Q: What chemical problem does this site pose for a nanobody?

A: The target, a cyclic-phosphate processing receiver domain-containing protein from Rikenellaceae, presents helices and strands where hydrophobic side chains lie among acids and lysines. A binder has to cover the greasy surface without stranding those charges. All structures and binding outcomes here are computed from models, not measured.

Q: These are the sequences, each numbered sequentially rather than by an antibody scheme.

Target: MKTYKVLLDDYRNPEDVYYLTHDEVYLEQGWLVVRSFEELTANISGYYHRGAFPYLVSFDSAISTMHLSRDSGSVETFVEKTAVDCACWLAEYVAKYALELPEVRVHSSDDEAAKSILKVFDAFKEKK

Starting nanobody: QVQLVESGGGLVQPGGSLRLSCVDSRSLLSKSRTNWYRQAPGKERELVAALDLFGVEIYADSVKGRFTISRDNAKNTVYLQMRDLKPEDTAVYYCNLFDYLSDELGPWGQGTQVTVSS

A model of the two together, with the target as the first chain:
Amino acid sequence: MKTYKVLLDDYRNPEDVYYLTHDEVYLEQGWLVVRSFEELTANISGYYHRGAFPYLVSFDSAISTMHLSRDSGSVETFVEKTAVDCACWLAEYVAKYALELPEVRVHSSDDEAAKSILKVFDAFKEKK
Amino acid sequence: QVQLVESGGGLVQPGGSLRLSCVDSRSLLSKSRTNWYRQAPGKERELVAALDLFGVEIYADSVKGRFTISRDNAKNTVYLQMRDLKPEDTAVYYCNLFDYLSDELGPWGQGTQVTVSS
């Protein structure tokens, strides 16, 4: 069943990513855009409670730790988070609820940062 | 009652090295991001390094190339190897755990003092 796709990017929309990648998937409808770890986790978990889980998640590798630090609502819960932390959360969420891992892409021009994100999912698949 | 225990701090000269240890008796290291923070007097606690549960390392720009985080699962220990230490590295160093699913930091240890002075 077709549900939705997620774009994690702190400033781009799917059309912008199309011009970066030339992948026509980014011109399709059904994208949910999230700008931070907190938006990613709240939206994916919220939609799951309503019976929907994404079939594709596309990561920007350049989520700023500075940007994430402003999202803390409490000093006691403040944690600097990156795109790698987003990947780890998704893998742990999938494992917790015995879900199928969505198709994962990285839409970044930074090969080193992209490798870090993909390493999470490669390691997750080997454990499972 | 279970807590993280930091050790390995001390007084060193600029350019010196120290290895900090963080021991977790609850064996939660494999389910959490492990973080090293530091706090200098009068400053906010800042993230220095992190190691995710899949082995990806994260460093603050100020310590890249000088600090290395690692884990020994058999000893329930995470290390912070600090090299080429500078006076601005002087701080109390803390480790803690971040749980991705609850979005919560775990307990703090007592910390270990690192002092870099000529």

Each step mutates the incumbent, the best binder so far. The first combines R33F, G55E and L101I. Arg33 salt-bridges to target Asp85 and hydrogen-bonds to the Glu80 backbone, Gly55 grazes target Lys119, and Leu101 rests on target Glu92, Tyr93 and Lys96. Does binding improve, suffer or hold?

A: It is predicted to suffer badly, with no reliable pose. Phenylalanine cannot replace arginine's polar bonds, a plausible but unisolated cause.

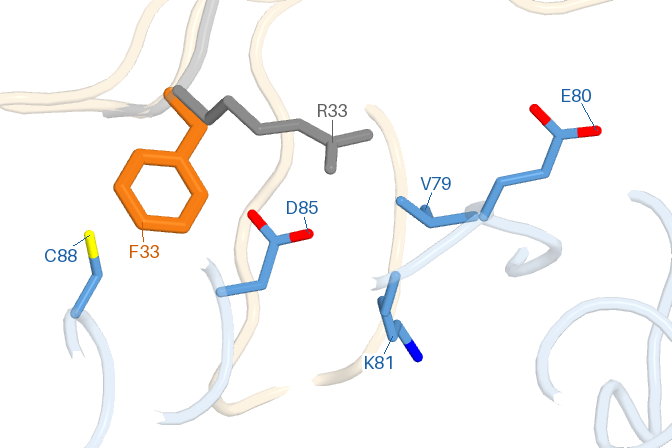
R33F, laid onto the earlier pose near target Glu80 and Asp85, with the old side chain gray, the new orange and target residues blue. These views use one predicted model apiece and draw its polar contacts as dashes; the text counts only contacts that most of the models share.

Q: In CDR3, Phe98 lies against target Phe37, Val79 and Lys81. Does F98E improve on the incumbent?

A: No, predicted binding declines steeply and the pose becomes uncertain. Burying a carboxylate against hydrophobic groups probably costs more than the nearby lysine repays.

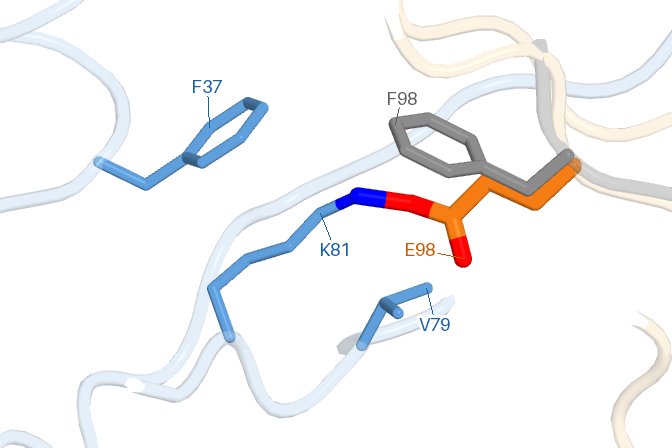
F98E beside target Phe37, Val79 and Lys81.

Q: In CDR2, Leu53 contacts target Glu92. Does L53P bind more or less avidly?

A: More avidly, by prediction, and it becomes the incumbent. The Pro53 backbone hydrogen-bonds to target Lys127. Binder Phe54 now reaches Glu92, the Gly55 backbone bonds to Lys119, and Val56 meets Ser116. Proline may hold the loop in a better-fitting shape.

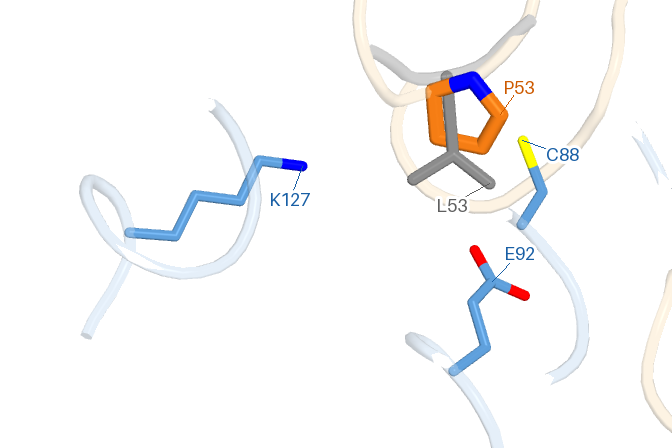
L53P with target Cys88, Glu92 and Lys127.

Q: Tyr100 packs against target Phe37, Asp85, Cys88 and Trp89, hydrogen-bonding to Asp85, while Leu105 covers target Thr77 and Val79. How do Y100N and L105W affect affinity?

A: Predicted affinity drops sharply, and no convincing complex forms. Asparagine may leave the ring's space unfilled, or tryptophan may crowd the strands.

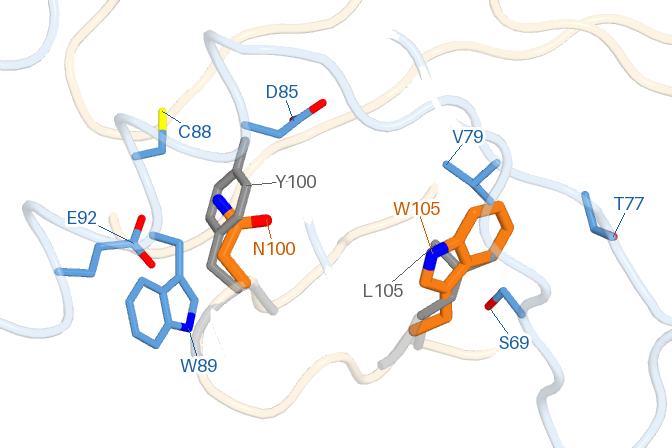
Y100N and L105W near target Thr77, Val79, Asp85 and Trp89.

Q: What is expected from G55A, Y100F and L105I, where Gly55 bonds to target Lys119, Tyr100 to Asp85, and Leu105 contacts Thr77 and Val79?

A: Severely impaired binding, without a dependable pose. Phenylalanine lacks the hydroxyl for Asp85, and alanine may strain a glycine turn, but their effects cannot be separated.

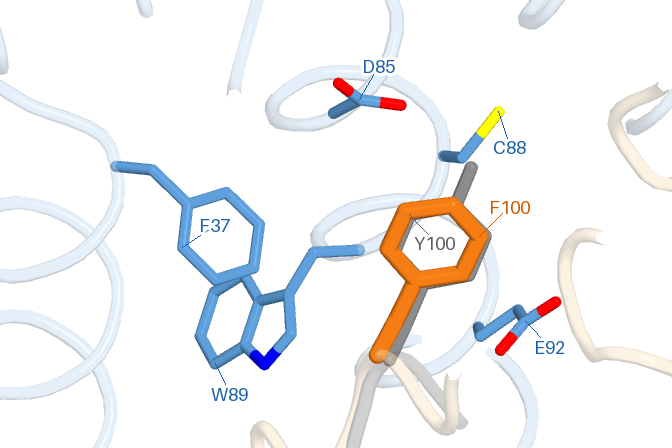
Y100F among target Phe37, Asp85, Cys88 and Trp89.

Q: Phe54 nestles among target Cys88, Ala91, Glu92, Val120, Ala123 and Phe124. Does F54Y improve binding when paired with L105V, at the Thr77 and Val79 contact?

A: Yes, predicted binding improves, and both carry forward. Tyr54 keeps those neighbors, adds target Lys127 and hydrogen-bonds to Glu92; Val105 retains only Val79. A hydroxyl plausibly suits this pocket's polar rim, though valine may contribute.

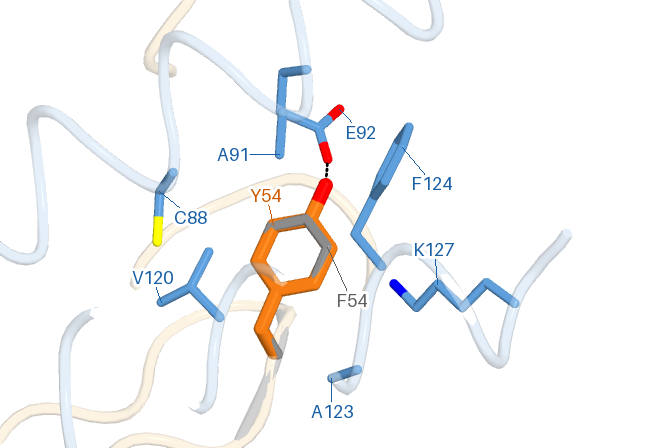
F54Y with target Glu92, Val120, Phe124 and Lys127.

Q: Lys31 in CDR1 brushes target Glu92, and Tyr54 fills that pocket. Is the K31W, Y54L variant a tighter or weaker binder?

A: Far weaker in the prediction, with no trustworthy pose. Leucine gives up both ring and hydroxyl, and tryptophan may add unwelcome bulk.

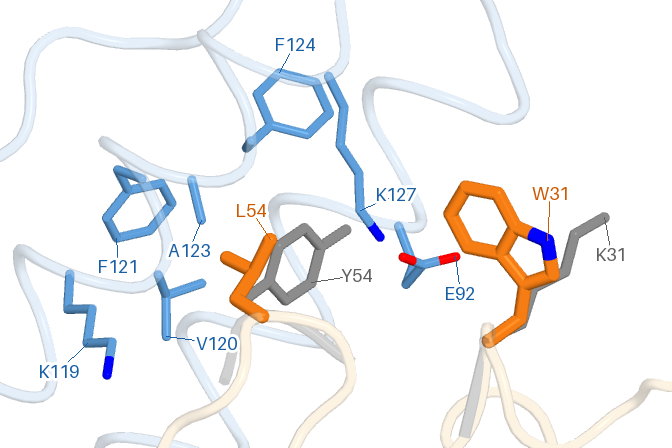
Y54L and K31W, laid onto the earlier pose near target Glu92, Val120 and Phe124.

Q: Ser30 skims target Lys127, and the Gly55 backbone bonds to Lys119. What do S30D and G55S do to affinity?

A: Computed affinity decreases. Asp30 still only skims the lysine and Ser55 keeps the backbone bond, so the contacts don't explain the loss.

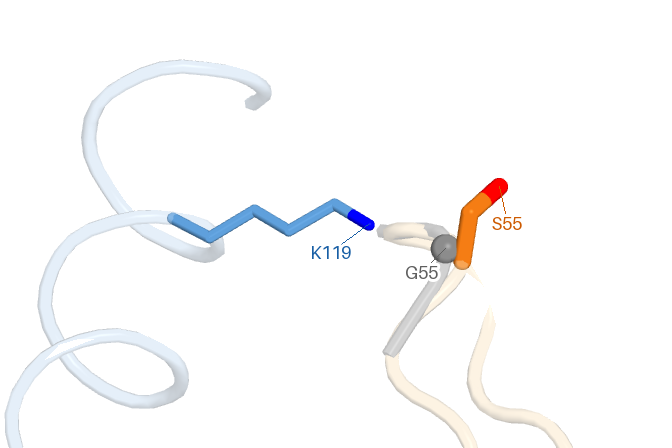
G55S beside target Lys119.

Q: Asp52 touches target Cys88, Tyr54 occupies its pocket, and Val105 touches target Val79. Do D52Y, Y54R and V105I help or hurt?

A: They likely hurt a great deal. Tyr52 spreads across target Val84, Asp85 and Cys88, and Ile105 keeps Val79. Arg54 salt-bridges to Glu92 but otherwise packs only against Val120, while Pro53 loses its Lys127 bond. An ion pair seemingly cannot replace a filled pocket.

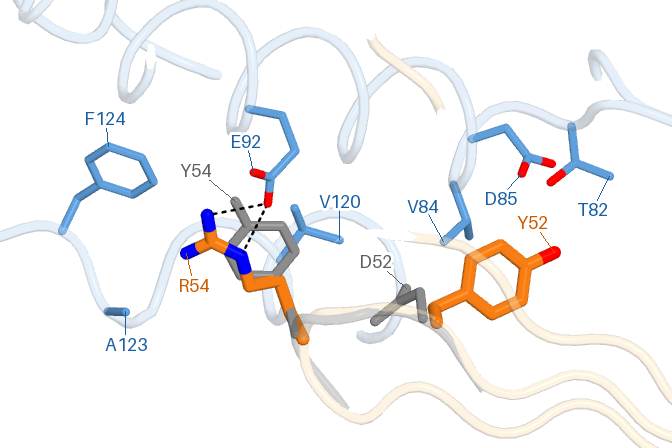
Y54R and D52Y near target Val84, Asp85, Glu92 and Val120.

Q: Gly55 holds target Lys119, Tyr100 sits by Asp85 and Trp89, and Leu101 lies along Glu92, Tyr93 and Lys96. Do G55W, Y100M and L101D beat the incumbent?

A: No, predicted binding collapses, leaving no credible pose. Tryptophan may distort the turn, methionine cannot reproduce tyrosine's hydrogen bond, and aspartate could repel Glu92.

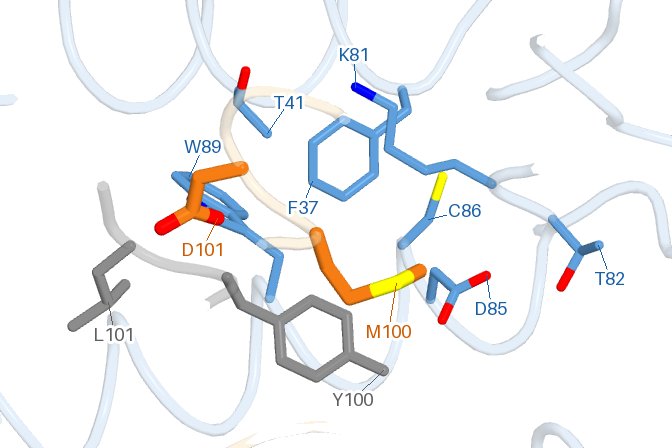
Y100M and L101D, laid onto the earlier pose near target Phe37, Asp85 and Trp89.

Q: Binder Asp99, Glu104 and Gly106 have no lasting target contacts. Is binding more or less avid with D99N, E104R and G106T?

A: More avid, the model predicts, so all three join the incumbent. Asn99 stays out of contact, while Arg104 and Thr106 merely brush target Arg70 and Asp71, respectively. However, binder Asp103 gains a hydrogen bond to Ser69, and Pro107 settles on Asp71. The mutations may jointly reposition CDR3 or ease repulsion from target acids.

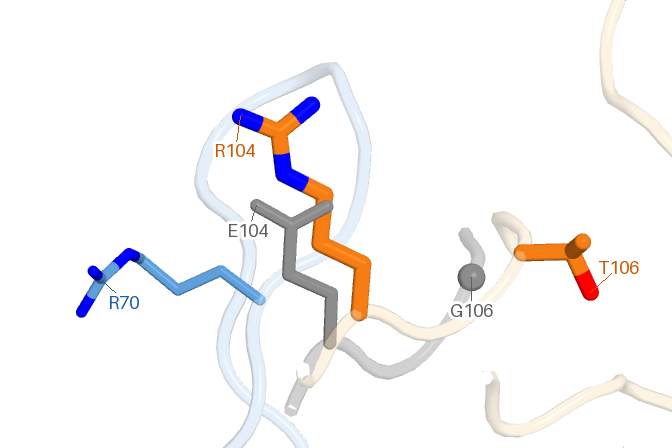
E104R and G106T near target Arg70.

Q: Tyr54 is in its pocket, Leu101 now also touches target Trp89, and Arg104 grazes target Arg70. What is the effect of Y54M, L101A and R104D?

A: A large predicted loss of affinity, with no settled pose. Two hydrophobic contacts probably shrink while negative charge returns to CDR3; any could matter.

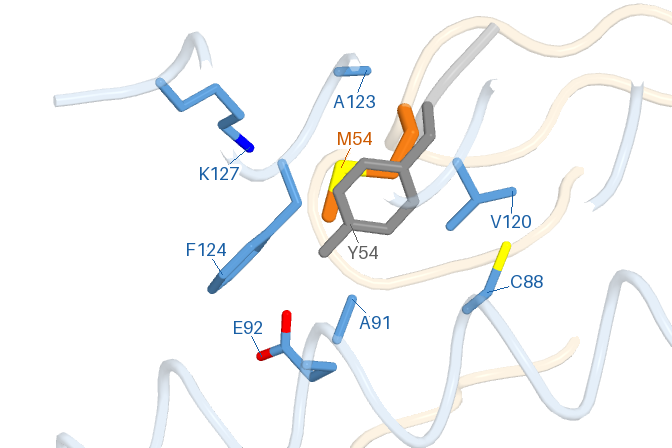
Y54M among target Cys88, Glu92, Val120 and Phe124.

Q: Leu29 has no persistent target contact, and Asp52 rests on target Cys88. What is the estimate for L29V with D52N?

A: Binding is likely maintained, and the incumbent stays. Val29 remains out of contact and Asn52 keeps Cys88, though Tyr54 slips off target Lys127. Position 52 apparently needs no charge.

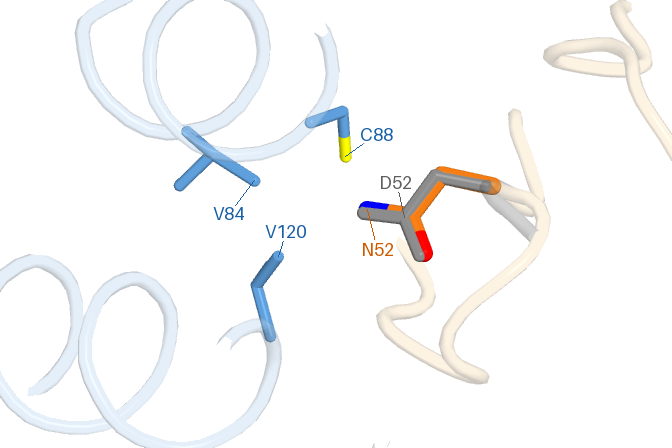
D52N near target Val84, Cys88 and Val120.

Q: Does D52N, at that Cys88 contact, improve binding alongside S102T, where binder Ser102 makes no regular contact?

A: No, predicted binding is on a par, so neither is kept. Asn52 again meets target Cys88, and Thr102 engages nothing. Binder Val105 and Pro107 lose packing against Ser69 and Asp71, apparently at little cost.

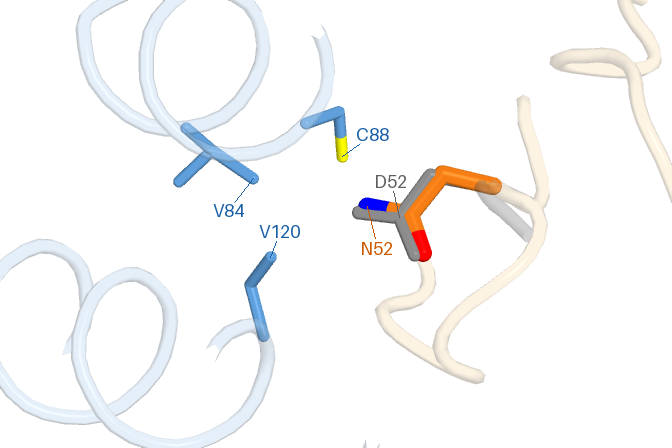
D52N with target Val84, Cys88 and Val120.

Q: Does S102T alone, at that unengaged position, strengthen or weaken binding?

A: The variant is expected to bind about equally and is not adopted. Binder Leu101 loses target Trp89, but Thr102 still finds no partner, so its methyl probably has nothing to bury.

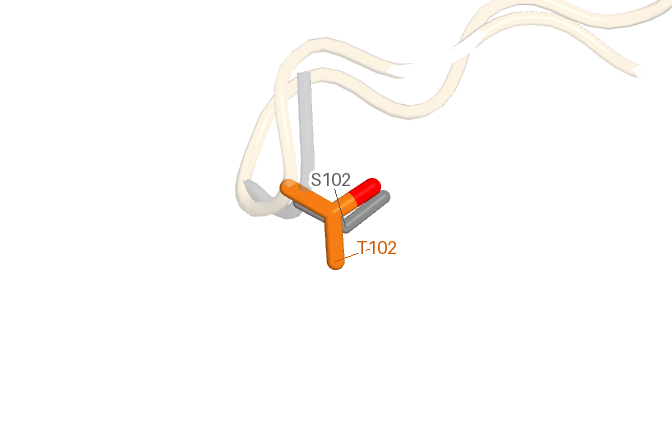
S102T, with no target residue close enough to draw.

Q: Phe98 contacts target Val79 and Lys81, Leu101 spans Trp89, Glu92, Tyr93 and Lys96, and Arg104 brushes Arg70. How do F98M, L101N and R104Y affect affinity?

A: Predicted affinity falls greatly. Met98 keeps both partners, but Asn101 hardly reaches the helix, and Tyr104 only skims target Arg70 and Asp71. Binder Tyr100 gains a backbone bond to Trp89, yet Asp103 loses Ser69, and Val105 loses its Asp71 packing and backbone bond to Arg70. Looser contact with both helix and strand is the probable cause.

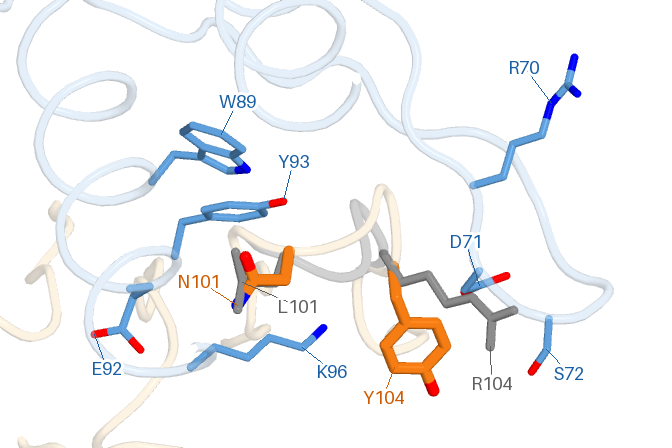
L101N and R104Y near target Arg70, Trp89, Tyr93 and Lys96.

Q: Which design is best overall?

A: The one carrying L53P, F54Y, D99N, E104R, L105V and G106T, predicted to bind far better than the start, with a confidently modeled interface.

Its sequence: QVQLVESGGGLVQPGGSLRLSCVDSRSLLSKSRTNWYRQAPGKERELVAALDPYGVEIYADSVKGRFTISRDNAKNTVYLQMRDLKPEDTAVYYCNLFNYLSDRVTPWGQGTQVTVSS

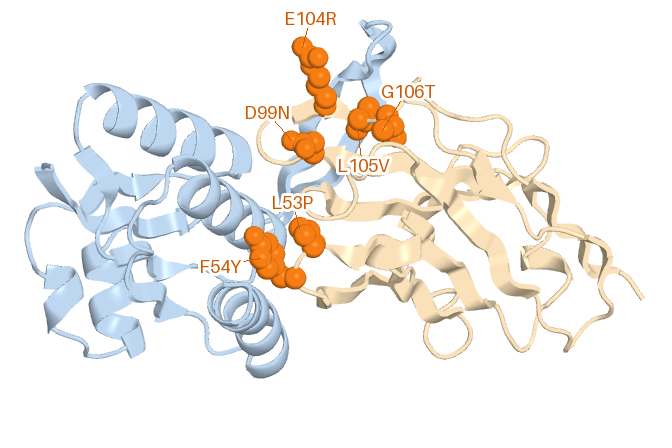
The final complex, with the target pale blue, the binder pale orange and side chains differing from the start as orange spheres.

Q: What does this target want from a binder?

A: The predictions favor tyrosines at binder positions 54 and 100, each covering hydrophobic surface while hydrogen-bonding to a target acid, Glu92 and Asp85 respectively. Around them, they favor Pro53 and Gly55 offering backbone bonds to target lysines, Arg33 pairing with Asp85, and hydrophobic Phe98 and Leu101. Along the target strands, binder Asp103 bonds to His67, Ser69 and Lys81, while Val105 pairs backbones with Arg70.

Positions 52 and 102 tolerate conservative mutations. The predictions argue against glutamate at 98 and, less firmly because those mutations come in groups, against losing either tyrosine, replacing Arg33 or Gly55, or making position 101 small or polar.